# Side-chain substitutions in a minibinder designed against acetyltransferase YpeA

The target was the acetyltransferase YpeA. The site lay along a β-strand near the start of its sequence and extended onto neighbouring loops, strands and helices. All structures here are models, and every statement about binding is a prediction drawn from them, not a measurement.

Target sequence: MSKEYTIRVMTLEDYDEVYALWMGIHGFGIRSIDDSKEGVERFLKRNPTTSMVAVADGKIVGAILCGHDGRRGCLYHVCVHEDYRKNGIGKAMAVACMRALQKEKINKVSLIAFKSNELGNHFWKDAGWCFREDLNYYDFTLNEANITRFNQ

Starting binder, 69 residues: MEVVTFTMSNGVEVVIVYEGGTIESEIKALKRALKDLKSFASKKKVPDWEKELIEQIEKEIEELEKQLQ

Backbone model:
């Protein structure tokens, strides 16, 4: 395994390989509409420069979907191939997303992680992200056809 | 780990992370990154910034190789 990697912007041409990466990660949640090629295309058209992939050994080994609404940024689907973890790839991708957001005058970025995801939550704390225990999170389903399935 | 960053004309940044500390190790890392980029490019239509990136990496390799002469 090479320890060397490249962080670059994700484009729609990366979708099939990024989707395969998502499907290879135990416990990863995939949404039937949002994570379809059409759904990701819509996301990337709105946010063409802020999503990142990591490339090593001729393949995509990490990905982050990142976007903003003109006010706040958010990370989605943060993942690194299990054979490439502990090499700084996740942090490097997150920093790249944040730098891209800053170029668009975005002053804050957030993410949402399951409380039970101990490794992920430890990672964000070690990377210097702020845990917000003073906020409640509420969501509302607008389309019941957007079904989440979790990988086995 | 060492870092080299390429900034495209549209502001897109590409970051290459490699083991090294020598001109030789940087050249090796750039050649590996270039190989990966060209492999992706041969499969699909390439955006303009990716063509620019390939050209910038090629130029950097040339400059580094001059430093070894």
């Amino acid at each position: 395994m090479s320890k060397e990697y490249t962080i670059r912007v994700m484009t729609l041409e990366d979708y099939d390989e990024v989707y395969a990466l998502w499907m290879g990660i135990h416990g990863f949640g995939i949404r039937s509409i949002d994570d379809s090629k059409e759904g990701v295309e819509r996301f990337l058209k709105r946010n063409p420069t802020t999503s990142m992939v990591a490339v090593a050994d001729g393949k995509i080994v990490g990905a982050i979907l990142c976007g903003h609404d003109g006010r706040r940024g958010c990370l989605y689907h943060v993942c690194v191939h299990e054979d490439y973890r502990k090499n700084g790839i996740g942090k490097a991708m997150a920093v790249a997303c944040m730098r891209a957001l800053q170029k668009e005058k975005i002053n804050k970025v957030s993410l949402i992680a399951f409380k039970s995801n101990e490794l992920g939550n430890h990672f964000w704390k070690d990377a210097g992200w702020c845990f917000r225990e003073d906020l409640n999170y509420y969501d509302f389903t607008l389309n019941e056809a957007n079904i989440t399935r979790f990988n086995q | 780990m060492e870092v080299v960053t390429f900034t495209m004309s549209n502001g897109v940044e590409v970051v290459i992370v490699y083991e090294g500390g020598t001109i030789e190790s940087e050249i090796k890392a750039l050649k590996r990154a270039l190989k990966d980029l060209k492999s992706f490019a041969s499969k699909k239509k390439v955006p303009d910034w990716e063509k620019e990136l390939i050209e910038q990496i090629e130029k950097e390799i040339e400059e580094l190789e001059k430093q070894l002469q």

The binder's second strand paired with the target strand, V15 and V17 forming backbone hydrogen bonds with target I7 and Y5. Its first helix lay alongside, placing D36 and F40 against target V55. Each trial altered the working design, meaning the best so far. Residues belong to the binder unless marked as the target's.

## Trial 1: M1R, V17A, A33Y, F40W

Together, M1R, V17A, A33Y and F40W appeared highly detrimental to predicted binding. No reliable complex emerged. M1 had rested on target K3, V17 on target Y5, and F40 on target E17, V55, K59 and I60, while A33 grazed target T6. Lost strand packing, charge repulsion or crowding by larger rings could each have contributed.

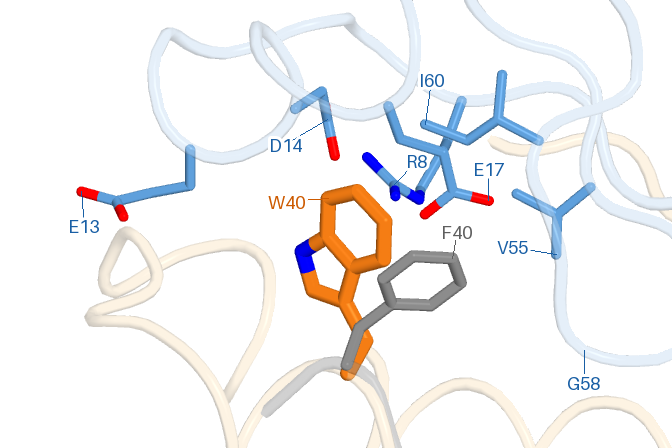
F40W, overlaid on the earlier pose near target E17, V55 and I60, with the old side chain gray, the new one orange and target residues blue. Throughout, dashed lines are the polar contacts of just the one model drawn; the text goes by what most predictions agree on, which may be fewer bonds.

## Trial 2: G11Q, V12Y, Y18W, L37F

The combination of G11Q, V12Y, Y18W and L37F was predicted to be strongly unfavorable for binding. Y12 still lay against target V9 and T49, W18 kept the contact with target E4, and F37 reached target T6 and R8. Q11 only brushed the surface, and E19 lost its backbone hydrogen bond to target E4. Added bulk may have disturbed the strand's fit.

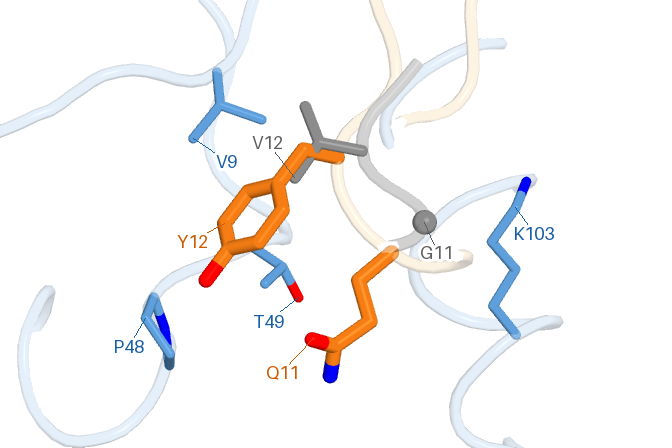
V12Y and G11Q beside target V9, P48, T49 and K103.

## Trial 3: S25D

S25D left predicted affinity essentially as it was and was not retained. Neither serine nor aspartate at this first-helix position made a lasting target contact. The E19 bond to target E4 again disappeared, this time at no evident cost.

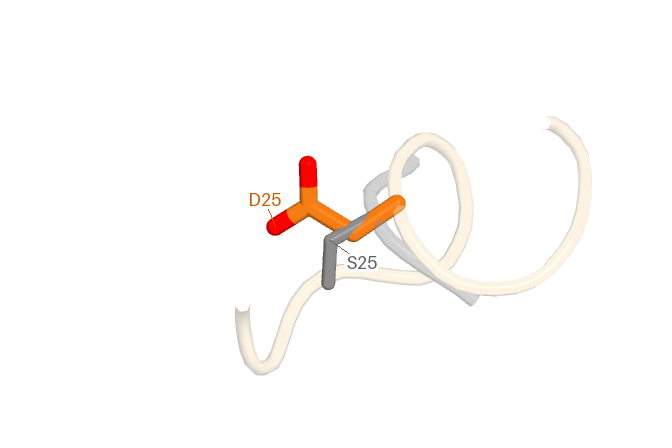
S25D, with no target residue close enough to be drawn.

## Trial 4: V12L, Y18N

In this binder, V12L with Y18N sharply reduced predicted binding. The complex could not be modelled with confidence. V12 had sat against target V9 and T49, and Y18 against target E4. Leucine lacks valine's strand-favoring β-branch, and asparagine lacks a broad ring, so either might have been responsible.

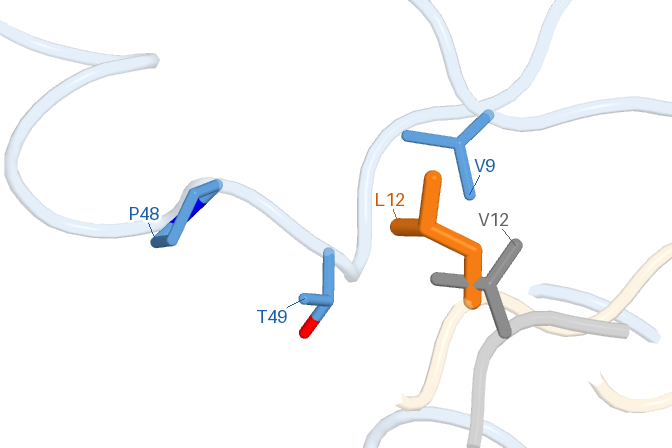
V12L near target V9, P48 and T49.

## Trial 5: I16V, S25D, L37G, F40Y

I16V, S25D, L37G and F40Y jointly appeared beneficial to predicted binding, and all were carried forward. Y40 kept the ring's packing on target E17 and V55 and added a hydrogen bond to target E17, an interaction that a hydroxyl makes possible. V16 touched target T6 more lightly than isoleucine had, G37 gave up a marginal contact with target R8, and D25 remained uninvolved. Elsewhere, P47 settled against target T11. The tyrosine was a plausible, though not isolated, source of the gain.

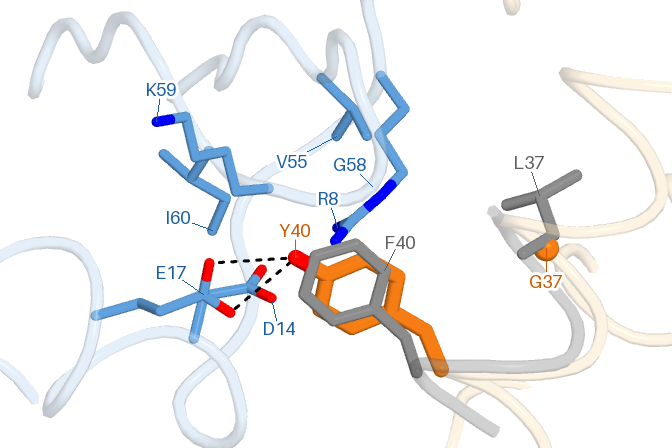
F40Y and L37G with target R8, E17, V55 and I60.

## Trial 6: K28R, L53A

K28R with L53A was predicted to be strongly favorable for binding, and both entered the working design. K28, in the first helix, had made no stable target contact, whereas R28 formed a salt bridge with target E4, perhaps through arginine's longer reach. Hydrogen bonds from E19 to target E4 and from D36 to target G58 returned. Position 53, in the second helix, stayed out of contact, although an indirect contribution could not be excluded.

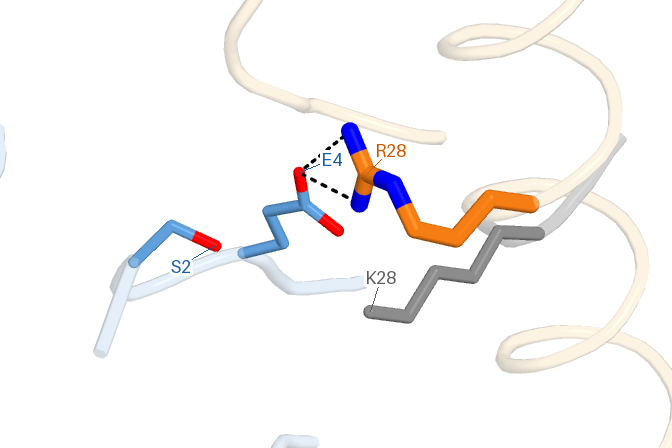
K28R beside target S2 and E4.

## Trial 7: K51Y

K51Y left expected affinity about the same and was set aside. This second-helix position engaged the target with neither side chain, which probably explained its indifference to exchanging a charge for a ring.

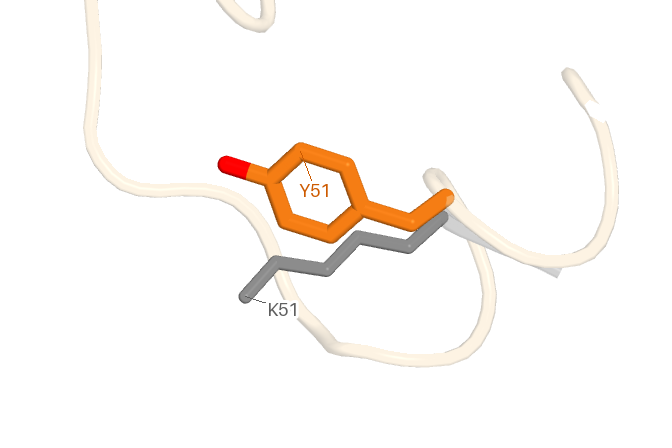
K51Y, with no target residue within drawing range.

## Trial 8: V16F

In this binder, V16F greatly reduced predicted binding. Valine had only skimmed target Y5 and T6, and phenylalanine pressed against target T6. However, V12 lost its packing on target V9, V15 its packing on target I7, and E19 its bond to target E4. The ring seemed to gain local contact at the expense of fit along the strand.

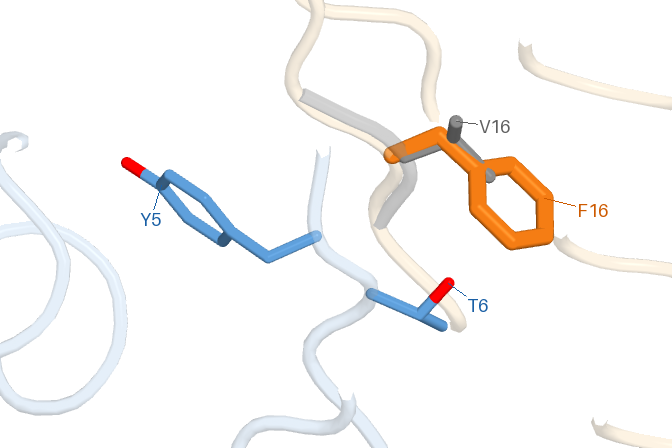
V16F next to target Y5 and T6.

## Trial 9: R32M

R32M appeared inconsequential for predicted binding and was not kept. Methionine abolished this helix position's salt bridge with target E4 and made no steady contact in its place. The bridge may have been redundant, since R28 also paired with that glutamate.

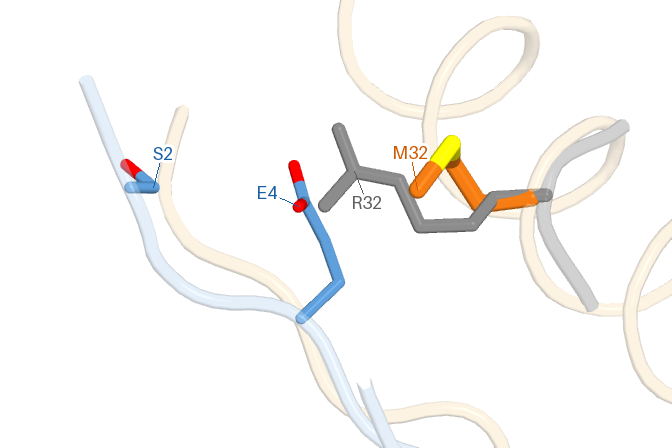
R32M near target S2 and E4.

## Trial 10: V15L, V16A, K44R, E50R

The set V15L, V16A, K44R and E50R was strongly unfavorable for modelled binding. L15 kept the backbone bond to target I7 but not the packing, and A16 still barely reached the target. In the loop, K44 had bonded to target E13 and D14, whereas R44 made only glancing contacts. E50R replaced a salt bridge to target R8 with adjacent positive charges, a likely penalty that could not be separated from the others.

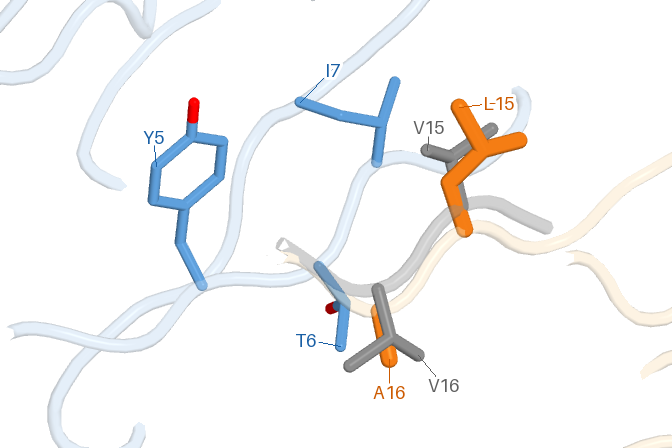
V15L and V16A along target Y5, T6 and I7.

## Trial 11: V3Q

V3Q improved predicted affinity and was adopted. Neither residue at this first-strand position made a persistent target contact, and the only loss was V15's packing on target I7. The contacts did not explain the gain.

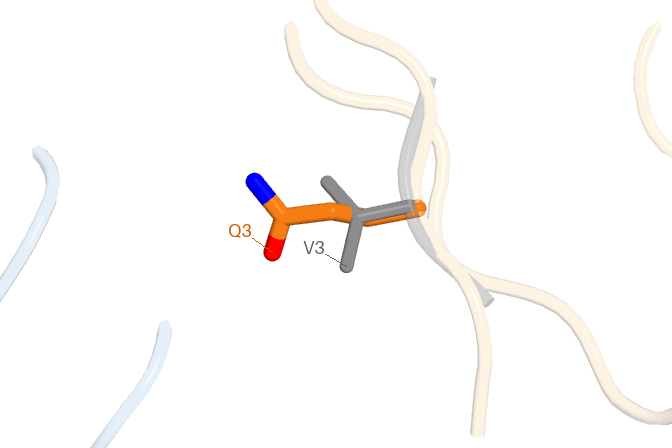
V3Q, with no target residue near enough to be shown.

## Trial 12: V12L, E13Y, R28Q, A29P

In this binder, V12L, E13Y, R28Q and A29P together markedly reduced predicted binding. No dependable pose was found. The substitutions removed the charges with which E13 had bridged target R99 and K103 and R28 had bridged target E4. They also altered the packing residue at position 12 and put proline, a helix breaker, into the first helix.

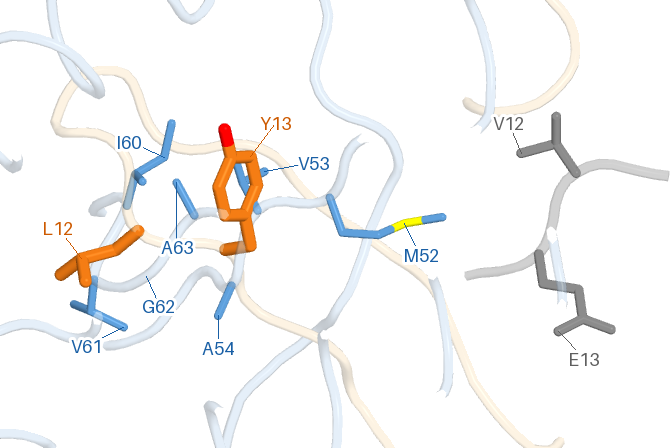
E13Y and V12L, overlaid on the earlier pose, with target residues including M52, V53, A54 and I60.

## Trial 13: V12I, E13Y, R32E, E50K

V12I, E13Y, R32E and E50K appeared severely detrimental to predicted binding. The binder's placement became uncertain. Isoleucine was a conservative change, but Y13 could not replace the salt bridges to target R99 and K103. R32 had by now been hydrogen-bonding to target S2, close to the acidic target E4, and E50 had paired with target R8. Both charge reversals could therefore have introduced repulsion.

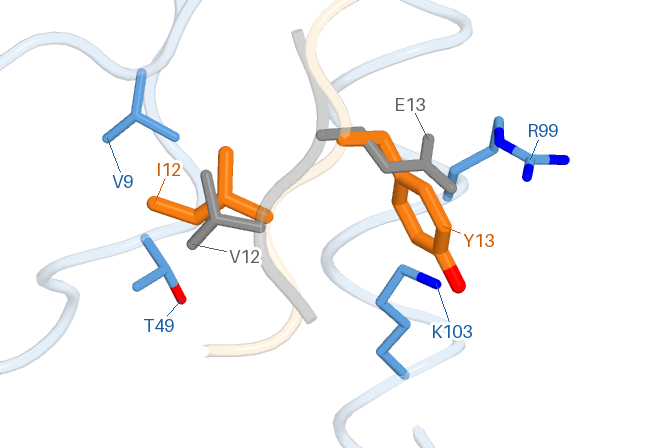
E13Y and V12I, overlaid on the earlier pose beside target V9, T49, R99 and K103.

## Trial 14: V16T, R28K

V16T with R28K was predicted to be very unfavorable for binding. No credible complex was obtained. Threonine kept valine's shape but brought a polar group to the strand, while lysine replaced the arginine that reached target E4. Earlier designs had docked with K28, so the reversion was perhaps not the whole explanation.

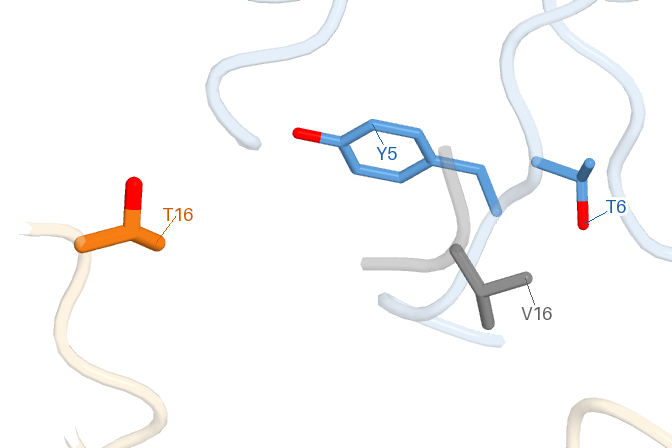
V16T, overlaid on the earlier pose next to target Y5 and T6.

## Trial 15: V16I

V16I left predicted affinity much as it was, and valine was retained. Isoleucine made the same light contacts with target Y5 and T6, suggesting that either β-branched hydrocarbon fitted. R32 gained packing on target Y5, and the E50 bridge to target R8 lapsed without a net penalty.

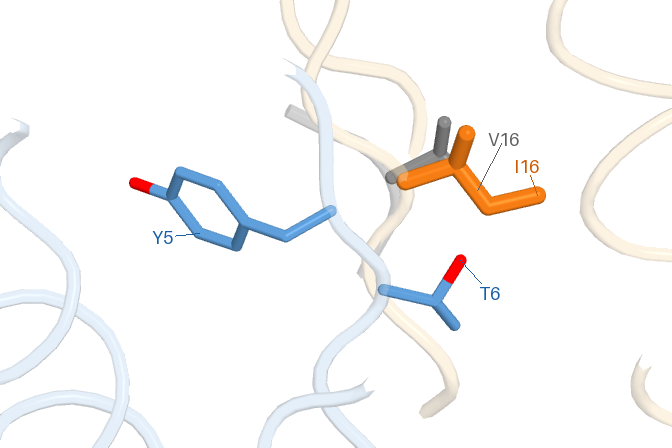
V16I beside target Y5 and T6.

## Trial 16: E13L, E19R, D36N, E50S

In this binder, E13L, E19R, D36N and E50S steeply reduced predicted binding. The model gave no trustworthy arrangement. Of the acids removed, E13 had paired with target R99 and K103, E19 had lain against target K3, D36 had bonded to the target G58 backbone, and E50 had paired with target R8. A broad loss of charge complementarity was a reasonable interpretation.

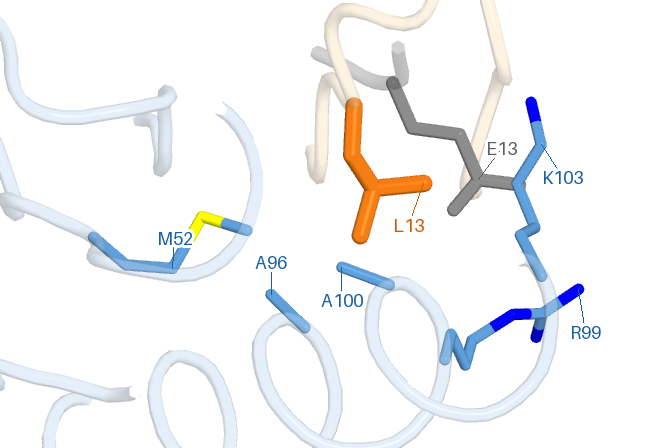
E13L near target M52, A96, R99, A100 and K103.

## Trial 17: Y18N

Y18N appeared highly detrimental to predicted binding. Tyrosine had lain against target E4, which asparagine scarcely touched, and the neighbouring E19 backbone bond was lost. New packing by A29 on target E4 and W49 on target R8 did not compensate. This substitution might thus have accounted for much of the decline in trial 4.

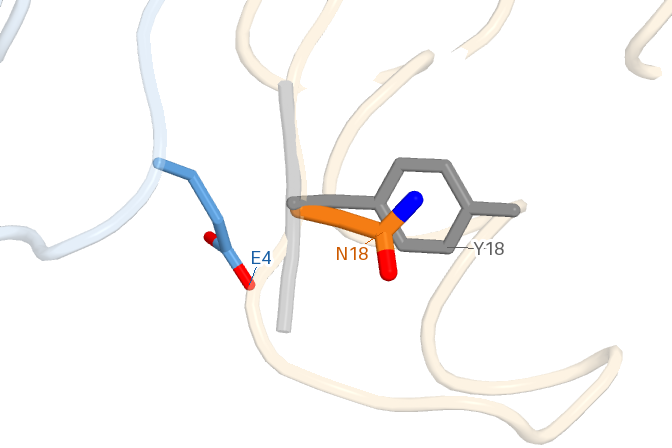
Y18N beside target E4.

## Trial 18: V16S, R32K

V16S with R32K was strongly unfavorable for predicted binding. K32 exchanged the hydrogen bond to target S2 for a salt bridge with target E4, while S16 kept only faint contact with target Y5 and T6. Because position 32 had tolerated methionine, the small, polar serine was the likelier cause, although the contacts did not establish this.

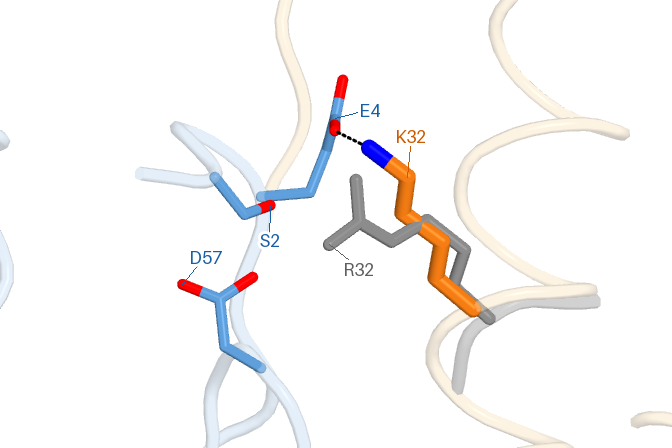
R32K with target S2, E4 and D57.

## The resulting design and the target's preferences

The best design was that of trial 11, carrying V3Q, I16V, S25D, K28R, L37G, F40Y and L53A. Its interface was confidently modelled, and it was predicted to bind far better than the starting binder.

Final sequence: MEQVTFTMSNGVEVVVVYEGGTIEDEIRALKRALKDGKSYASKKKVPDWEKEAIEQIEKEIEELEKQLQ

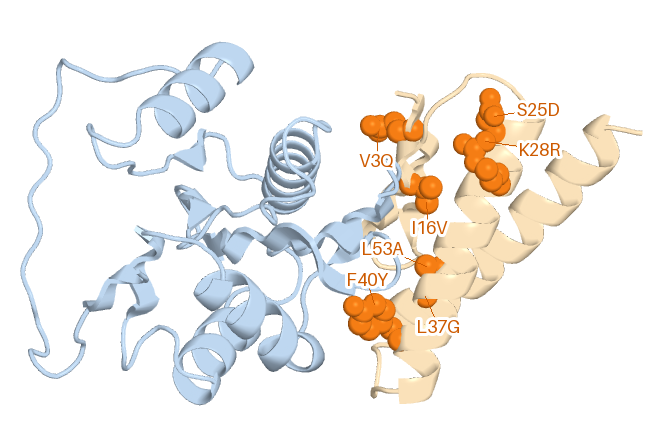
The whole final complex, with the target pale blue, the binder pale orange and side chains that differ from the start as orange spheres.

The predictions favored an intact strand pairing, with V15 and V17 bonded to target I7 and Y5, and V12 against target V9 and T49. The clearest preferences were valine or isoleucine at position 16 and tyrosine over asparagine at position 18, against target E4.

Around the strand, the favored designs matched the target's polar groups, although this evidence came from combined substitutions. They placed E13 against target R99 and K103, R28 against target E4, and E50 against target R8. D36 and Y40 covered target V55 while bonding to target G58 and E17 respectively, and K44 engaged target E13 and E17. Positions 25, 32 and 51 each tolerated a change.

The predictions argued against a bulky ring at position 16 or a small polar residue at position 18. More tentatively, they disfavored small or polar residues at position 16, loss of the acid at position 13, and a positive charge facing target R8.